The target is a uroporphyrin-III methyltransferase from Bacteroidota: MSNITLKRIYDHKKPDDTYRILVDRVWPRGLKKSEIFLDEWNREVTPSVKIRKWFDHQESRFKEFTKLYTEELKQKEEELNRLRSIAKTKKVTLLYGAKDPQINHAVILRDVLTKLI

The starting binder is a nanobody (VHH) of 122 residues: EVQLVESGGGVVQPGGSLRLSCAASGFTVDDYIVYWYRQAAGIERELIASISDDGGINYVDSVKGRFTISRDNSENTMYLQMNSLRAEDTGLYYCAALVPPPGRPGVQVDYWGQGTLVTVSS

A model of the two together, with the target as the first chain:
């Protein structure tokens, strides 16, 4: 059922026959916008500044961050449902800037979009 | 409300030149990322050039040195100057822009023109 893949934007700048969505709140450092192809830049489904700063990329906080971010996403059901609708007909790539491919918000967002959590 | 309209396509001999225009309405062309794509028959659309709100420009290798992207803010129009045209440049040329839809300021999505045809033939 899931057509949603995660890729780090620094390594995946070109079109790839998927619907490409950047899910970082701030444009990734060191990337020129002209070098990046996106179908969408969606800041509405990103974690709030408050919980992102509290998380501070600490692996020991990721479990609680997941809980907090998942709770925030309950207020974004209209946007989440729109993204789910796109994923029904197209392969979707969620692009993120974080270095850790497992400990980042995009992992949580994909799990919420596919209703794993 | 957001519209992109391409023009300037036509038939040209190999080695010739064409200038494509992309007139924008519903947004300011300087404020967002704007692209040129082309699509040859039987092939998926290919990104060939882009210009961003910070003035950065990028081209794919197959057109570098031959194509020049630019914009004219007074006319709210983006251009693609195509020189040294080859038969392989034949295709439908589209402009596109990454722009917020109405009522969704935290989201930008692609809007597309309808395309202008370029045919390079002897």
């Amino acid at each position: 059922m899931s057509n949603i893949t995660l890729k780090r934007i620094y390594d995946h700048k070109k079109p790839d026959d998927t619907y490409r969505i950047l899910v970082d709140r701030v444009w990734p450092r060191g990337l020129k916008k002209s070098e990046i192809f996106l179908d969408e830049w969606n800041r509405e489904v990103t974690p709030s500044v408050k919980i992102r700063k509290w998380f501070d990329h600490q692996e020991s906080r990721f479990k609680e961050f997941t809980k907090l971010y998942t709770e925030e996403l309950k207020q974004k059901e209209e946007e989440l449902n729109r993204l789910r609708s796109i994923a029904k007909t197209k392969k979707v790539t969620l692009l993120y800037g974080a270095k850790d491919p497992q400990i980042n918000h995009a992992v949580i967002l994909r799990d919420v979009l596919t209703k794993l959590i | 409300e957001v519209q992109l309209v391409e023009s300037g396509g036509g038939v040209v001999q190999p080695g010739g030149s064409l200038r494509l225009s992309c007139a924008a309405s519903g947004f300011t062309v300087d404020d967002y990322i704007v692209y040129w794509y082309r699509q040859a028959a039987g092939i998926e659309r290919e990104l060939i050039a882009s210009i961003s709100d910070d003035g950065g420009i990028n081209y794919v290798d197959s057109v570098k040195g031959r194509f020049t992207i630019s914009r004219d803010n007074s006319e709210n129009t983006m251009y693609l100057q195509m020189n040294s045209l080859r038969a392989e440049d034949t295709g439908l040329y589209y402009c596109a822009a990454l722009v917020p839809p109405p009522g969704r300021p935290g989201v930008q999505v692609d809007y597309w023109g309808q395309g202008t045809l370029v045919t390079v033939s002897s």

The site centres on target residues K33 to E44, which run from a helix through a loop (I36 to D39) into a strand (E40 to N42) and another loop. Target E79 and R82 contribute from a separate helix. The nanobody's CDR2 meets target K33 and S34, CDR1 and the framework meet target F37, and CDR3 follows the strand through backbone hydrogen bonds. Numbering is sequential along each chain and follows no antibody scheme.

All structures and effects on binding here are computed, not measured, and may be mistaken. Each design is made from the best design so far and compared with it, and every swap is in the binder.

## Design 1: D53->Q

The CDR2 swap D53->Q is predicted to be damaging. Binder D53 forms a salt bridge with target K33, whereas glutamine only grazes that lysine. An amide can still make hydrogen bonds, but it has no charge to complement the lysine's, which probably explains the loss.

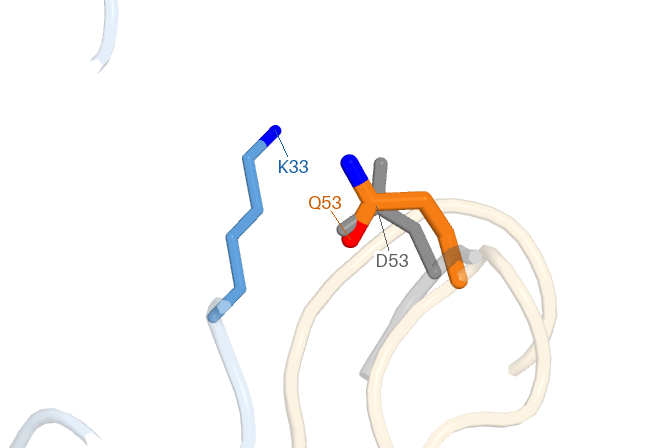
D53->Q beside target K33, with the old side chain in gray, the new one in orange and the target in blue. The close-ups each come from a single predicted structure, whose polar contacts are dashed; only those that persist from model to model count as bonds in the text.

## Design 2: L98->T

With L98->T in CDR3, predicted binding is far weaker. Binder L98 rests against target L38, a hydrophobic pairing within a largely polar site. Threonine is shorter and more polar, so it may be unable to keep that contact. The variant cannot be placed reliably on the target, however, and its contacts are unknown.

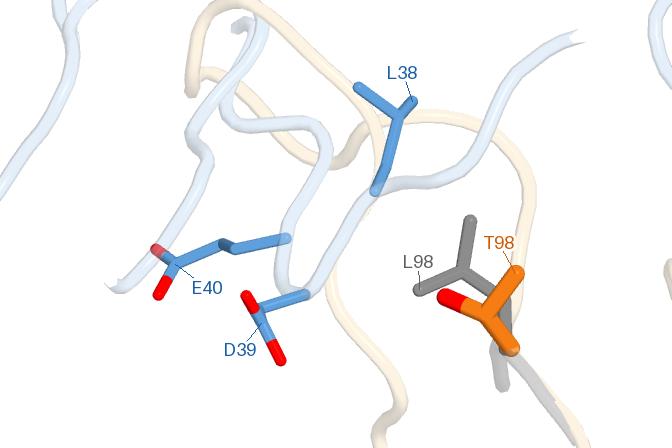
L98->T laid onto the earlier design's pose, with target L38, D39 and E40.

## Design 3: G56->A + L98->G

The pair G56->A + L98->G comes out far behind in the prediction. Before the swaps, G56 in CDR2 has only a marginal contact with target S34, and L98 leans on target L38. Afterwards there is no dependable model of the complex. Removing the leucine side chain is a plausible cause, given design 2, but the alanine's share cannot be separated.

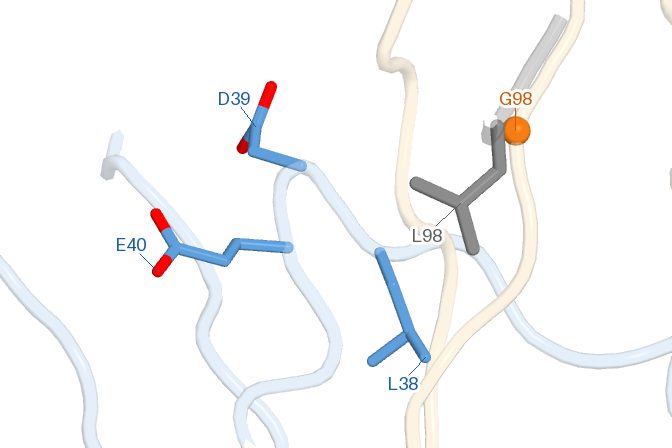
L98->G superimposed on the earlier design's pose, near target L38, D39 and E40.

## Design 4: L98->Y

L98->Y is expected to hurt greatly. Again the binder has no trustworthy placement, so nothing can be said to replace the leucine's contact with target L38. Since both small threonine and bulky tyrosine fare badly, the position seems to need a nonpolar side chain of about leucine's size and shape.

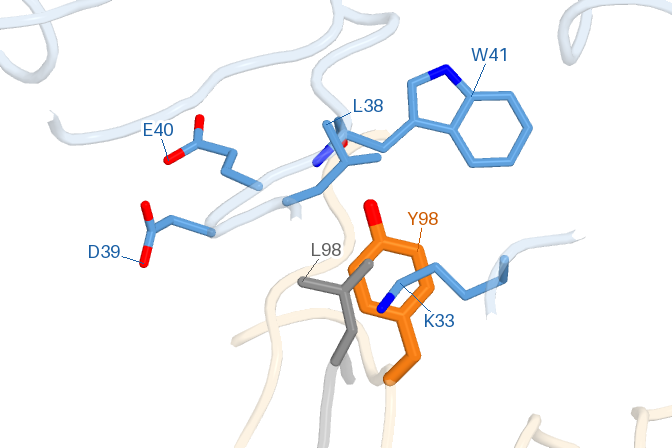
L98->Y with target K33, L38, D39, E40 and W41.

## Design 5: R104->N

R104->N in CDR3 is predicted to be tolerated, with no clear change. The arginine makes a salt bridge with target E79 but also lies against target R82, another positive charge. Asparagine hydrogen-bonds to target E79 instead. Giving up an attraction and a repulsion together may roughly cancel, and R104 stays.

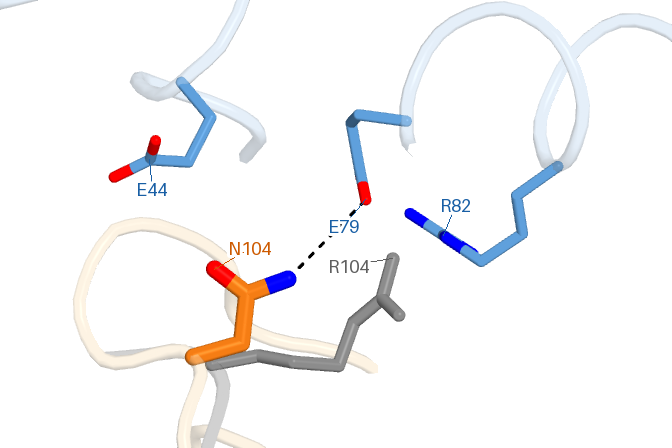
R104->N among target E44, E79 and R82.

## Design 6: S52->A

The CDR2 swap S52->A outperforms the starting binder in silico. Serine and alanine both sit against target K33 and S34, so the contacts alone do not explain the gain. One possibility is that alanine fills the space without the cost of stripping water from a hydroxyl. A52 is carried forward in the new best design so far.

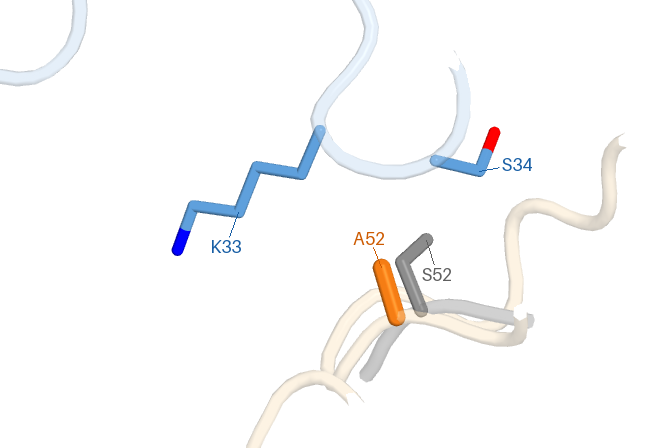
S52->A next to target K33 and S34.

## Design 7: A52->P + V107->L

Together, A52->P + V107->L are predicted to be very damaging. Proline keeps alanine's contact with target S34 but loses K33, and binder S50 loses its hydrogen bond to the backbone of target S34. In CDR3, leucine keeps valine's contacts with target E40 and N42 but loses target E44, which now forms a salt bridge with binder R104.

That new bridge is not enough to compensate. Proline restricts the backbone and may distort CDR2, although either swap could be responsible.

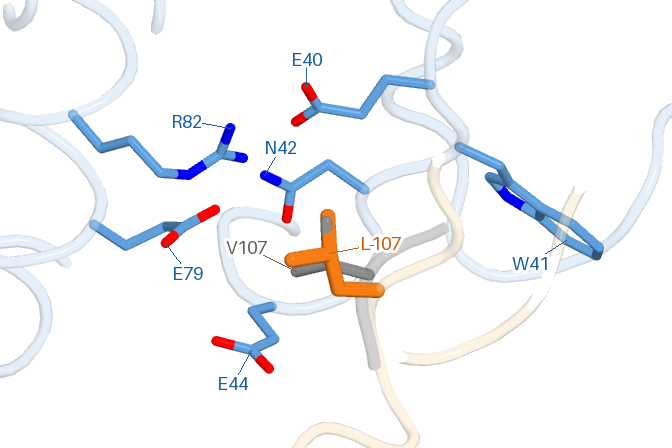
V107->L with target E40, W41, N42, E44, E79 and R82.

## Design 8: D110->G

Predicted binding is stronger with D110->G in CDR3. Binder D110 makes a backbone-to-backbone hydrogen bond with target D39, but it also presses against that residue and brings two negative charges close together. Glycine keeps the hydrogen bond and drops the side chain, so relief of repulsion is the likely benefit. G110 joins A52 in the best design so far.

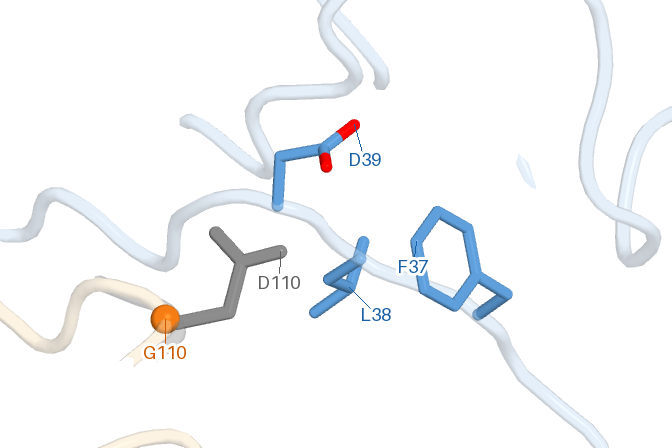
D110->G alongside target F37, L38 and D39.

## Design 9: Y35->V + I57->N

Y35->V + I57->N underperforms by a wide margin in silico. Binder Y35, in CDR1, lies against the aromatic ring of target F37, while I57, in CDR2, just brushes target S34. The variant's binding geometry is too uncertain to read. Losing the tyrosine ring looks like the greater disruption, but this pair does not isolate it.

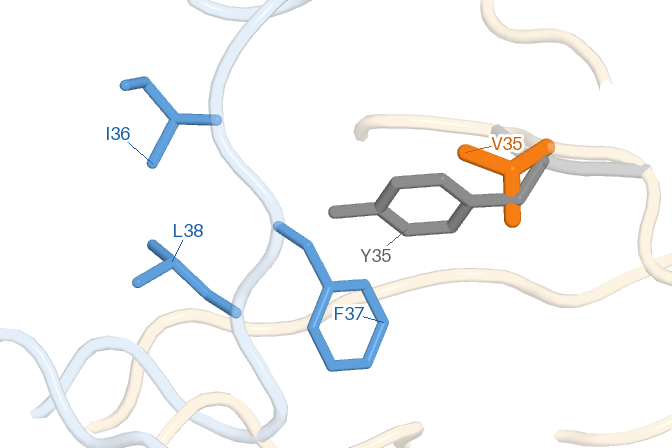
Y35->V laid onto the earlier design's pose, with target I36, F37 and L38.

## Design 10: Q108->F

Q108->F leaves predicted binding about the same. At this CDR3 position, glutamine and phenylalanine both lie against target W41 and share a backbone hydrogen bond with it. That bond needs no particular side chain, which may be why two such different residues serve equally well. Q108 is retained.

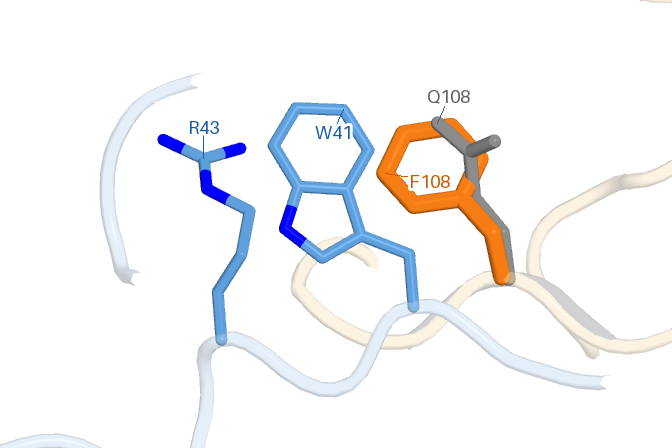
Q108->F near target W41 and R43.

## Design 11: V34->M + G106->H

V34->M + G106->H comes out ahead in the prediction. Binder position 34, in CDR1, has no consistent contact with the target as either valine or methionine. In CDR3, G106 makes a backbone hydrogen bond with target R43. Histidine bonds through its backbone to both target R43 and E44 and also nestles against them, while binder V107 gives up its contact with target E44.

The longer backbone pairing is the visible explanation, though methionine could contribute from within the nanobody fold. Both swaps are carried forward with A52 and G110.

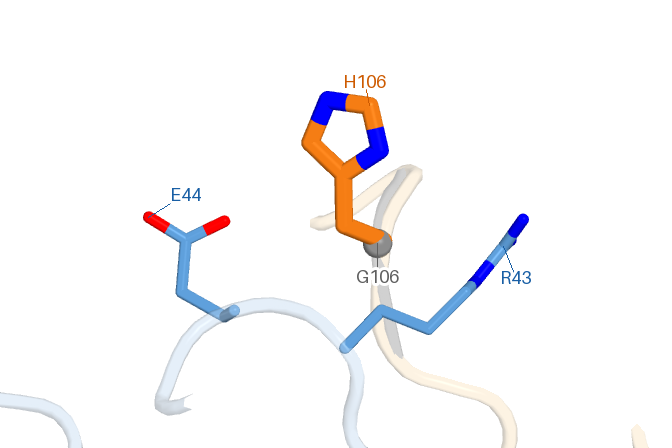
G106->H beside target R43 and E44.

## Design 12: G56->L + R104->Q

Predicted binding is much weaker with G56->L + R104->Q. Leucine reaches target K32, where glycine only skimmed target S34. Glutamine keeps just a faint contact with target E79, losing both the salt bridge and the contact with target R82.

Loss of charge alone is an unlikely explanation, because neutral asparagine is tolerated in design 5. Glutamine's lack of a substitute hydrogen bond may matter, or CDR2 may need the backbone freedom of glycine.

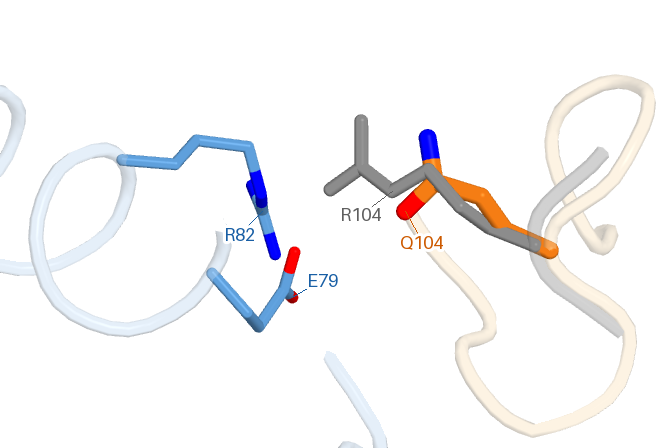
R104->Q with target E79 and R82.

## Design 13: D53->S + I57->L

The combination D53->S + I57->L is expected to hurt. Serine hardly reaches target K33, so the salt bridge disappears, while leucine is as marginal to target S34 as isoleucine was. The result agrees with design 1 and points to the missing negative charge, although the swap at 57 cannot be excluded.

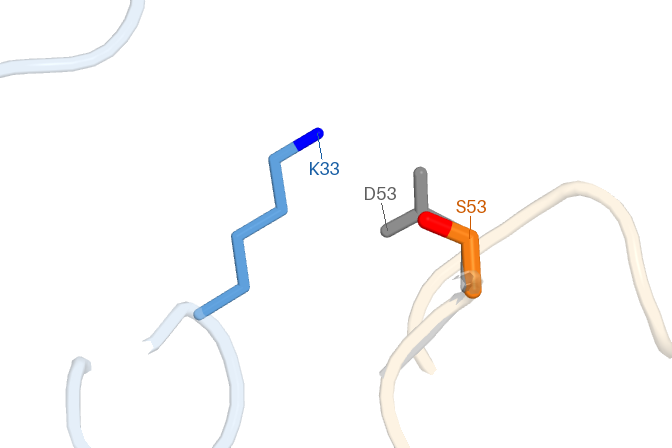
D53->S next to target K33.

## Design 14: Y35->F + R104->Y

Y35->F + R104->Y falls behind in the prediction. In the best design so far, binder Y35 both contacts target F37 and hydrogen-bonds to the backbone of target L38. Phenylalanine, lacking the hydroxyl, loses the bond and most of the ring contact. Tyrosine at 104 leaves target E79 and R82 for a glancing contact with E78. Two polar interactions go at once, so the cost cannot be assigned to either.

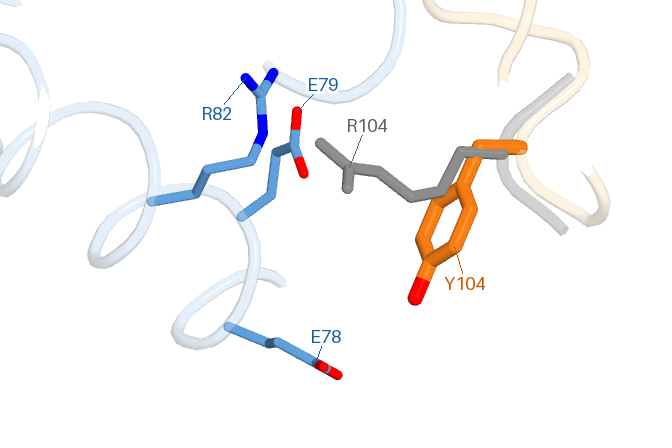
R104->Y among target E78, E79 and R82.

## Design 15: I57->M

I57->M is predicted to be neutral. Methionine, like isoleucine, scarcely meets target S34. Neighbouring binder N58 picks up a contact with target E35, without evident benefit. Position 57 appears to lie at the rim of the interface, and the swap is not kept.

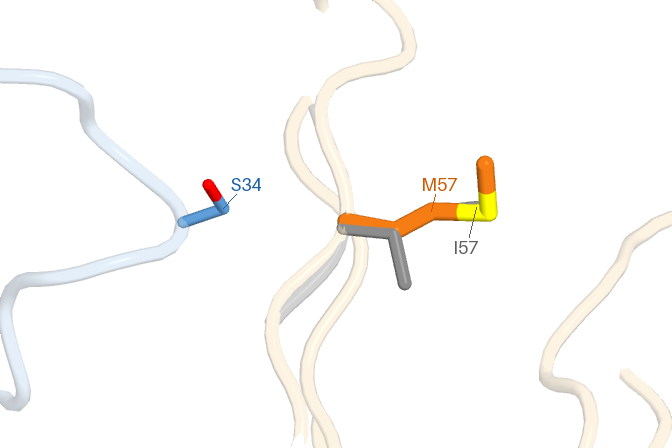
I57->M near target S34.

## Design 16: Y35->I

On its own, Y35->I underperforms in silico. Isoleucine has no lasting contact with the target, so both the contact with target F37 and the hydrogen bond to target L38 are gone. Binder framework residue L47 also comes away from target P15. Hydrophobicity alone seems insufficient at 35, where a short branched side chain offers neither tyrosine's reach nor its hydroxyl.

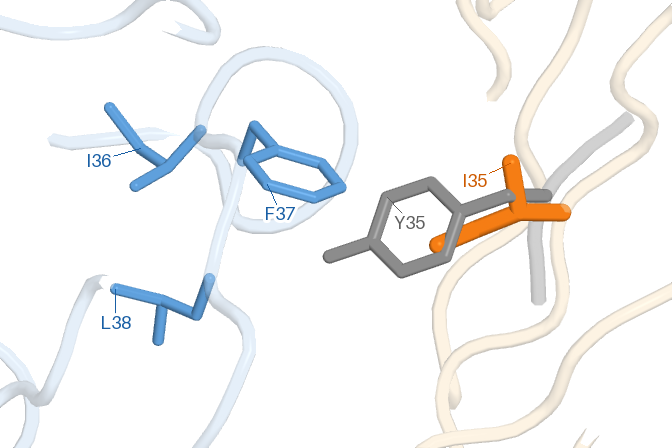
Y35->I with target I36, F37 and L38.

## Design 17: I57->Y

The prediction puts I57->Y about level with the best design so far. Even this large ring makes only the slight contact with target S34 that isoleucine makes. This fits a position with room to spare and little target surface to engage, and I57 remains.

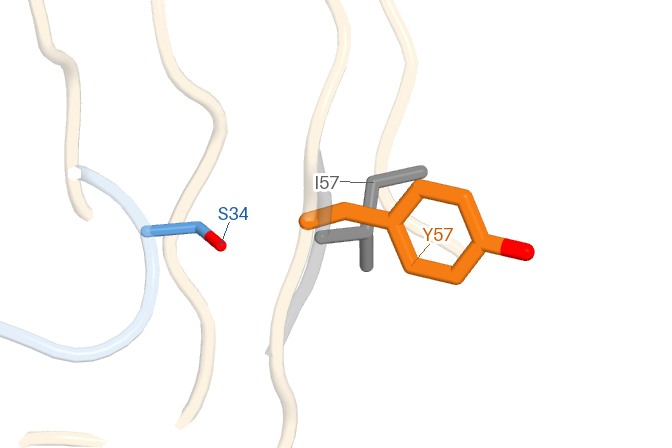
I57->Y beside target S34.

## Design 18: I57->T + H106->Q

I57->T + H106->Q is predicted to be tolerated, with no clear gain or loss. Threonine stays at the fringe of target S34, and binder N58 gains a contact with target E35. Glutamine reproduces histidine's backbone hydrogen bonds and close contacts with target R43 and E44, suggesting that these do not require an imidazole ring. Neither swap is carried forward.

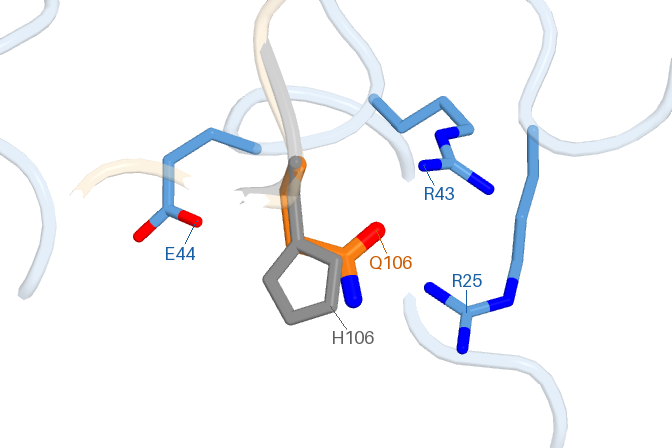
H106->Q with target R25, R43 and E44.

## What the target wants

The best design overall is design 11, which carries V34->M + S52->A + G106->H + D110->G. Its predicted binding is far stronger than that of the starting binder, and its interface is modelled with confidence.

Its sequence is: EVQLVESGGGVVQPGGSLRLSCAASGFTVDDYIMYWYRQAAGIERELIASIADDGGINYVDSVKGRFTISRDNSENTMYLQMNSLRAEDTGLYYCAALVPPPGRPHVQVGYWGQGTLVTVSS

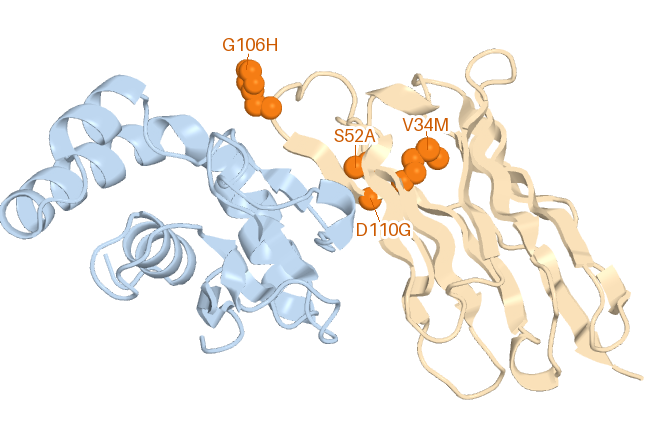
The whole final complex, with the target in pale blue, the binder in pale orange and the side chains that differ from the start as orange spheres.

The predictions favor a CDR3 that pairs its backbone with the target's, with binder 106 bonded to target R43 and E44, 108 to W41, and 110 to D39. Side chains have some latitude here: histidine or glutamine serves at 106, and glutamine or phenylalanine at 108. At 110 glycine is preferred to aspartate, probably because a negative charge sits poorly beside target D39.

Around that pairing, the predictions favor three specific binder side chains: leucine at 98 against target L38, tyrosine at 35 for target F37 and the L38 backbone, and negatively charged aspartate at 53 for target K33. Small, nonpolar alanine suits position 52. Position 104 does best with a residue that bonds to target E79, as arginine and asparagine do, while 57 accepts varied side chains without gain.

The changes to avoid, by these predictions, are a much smaller or bulkier residue at 98, loss of the tyrosine at 35 and a neutral residue at 53. Proline at 52 and leucine at 56 or 107 also deserve caution, although each appears only alongside another swap.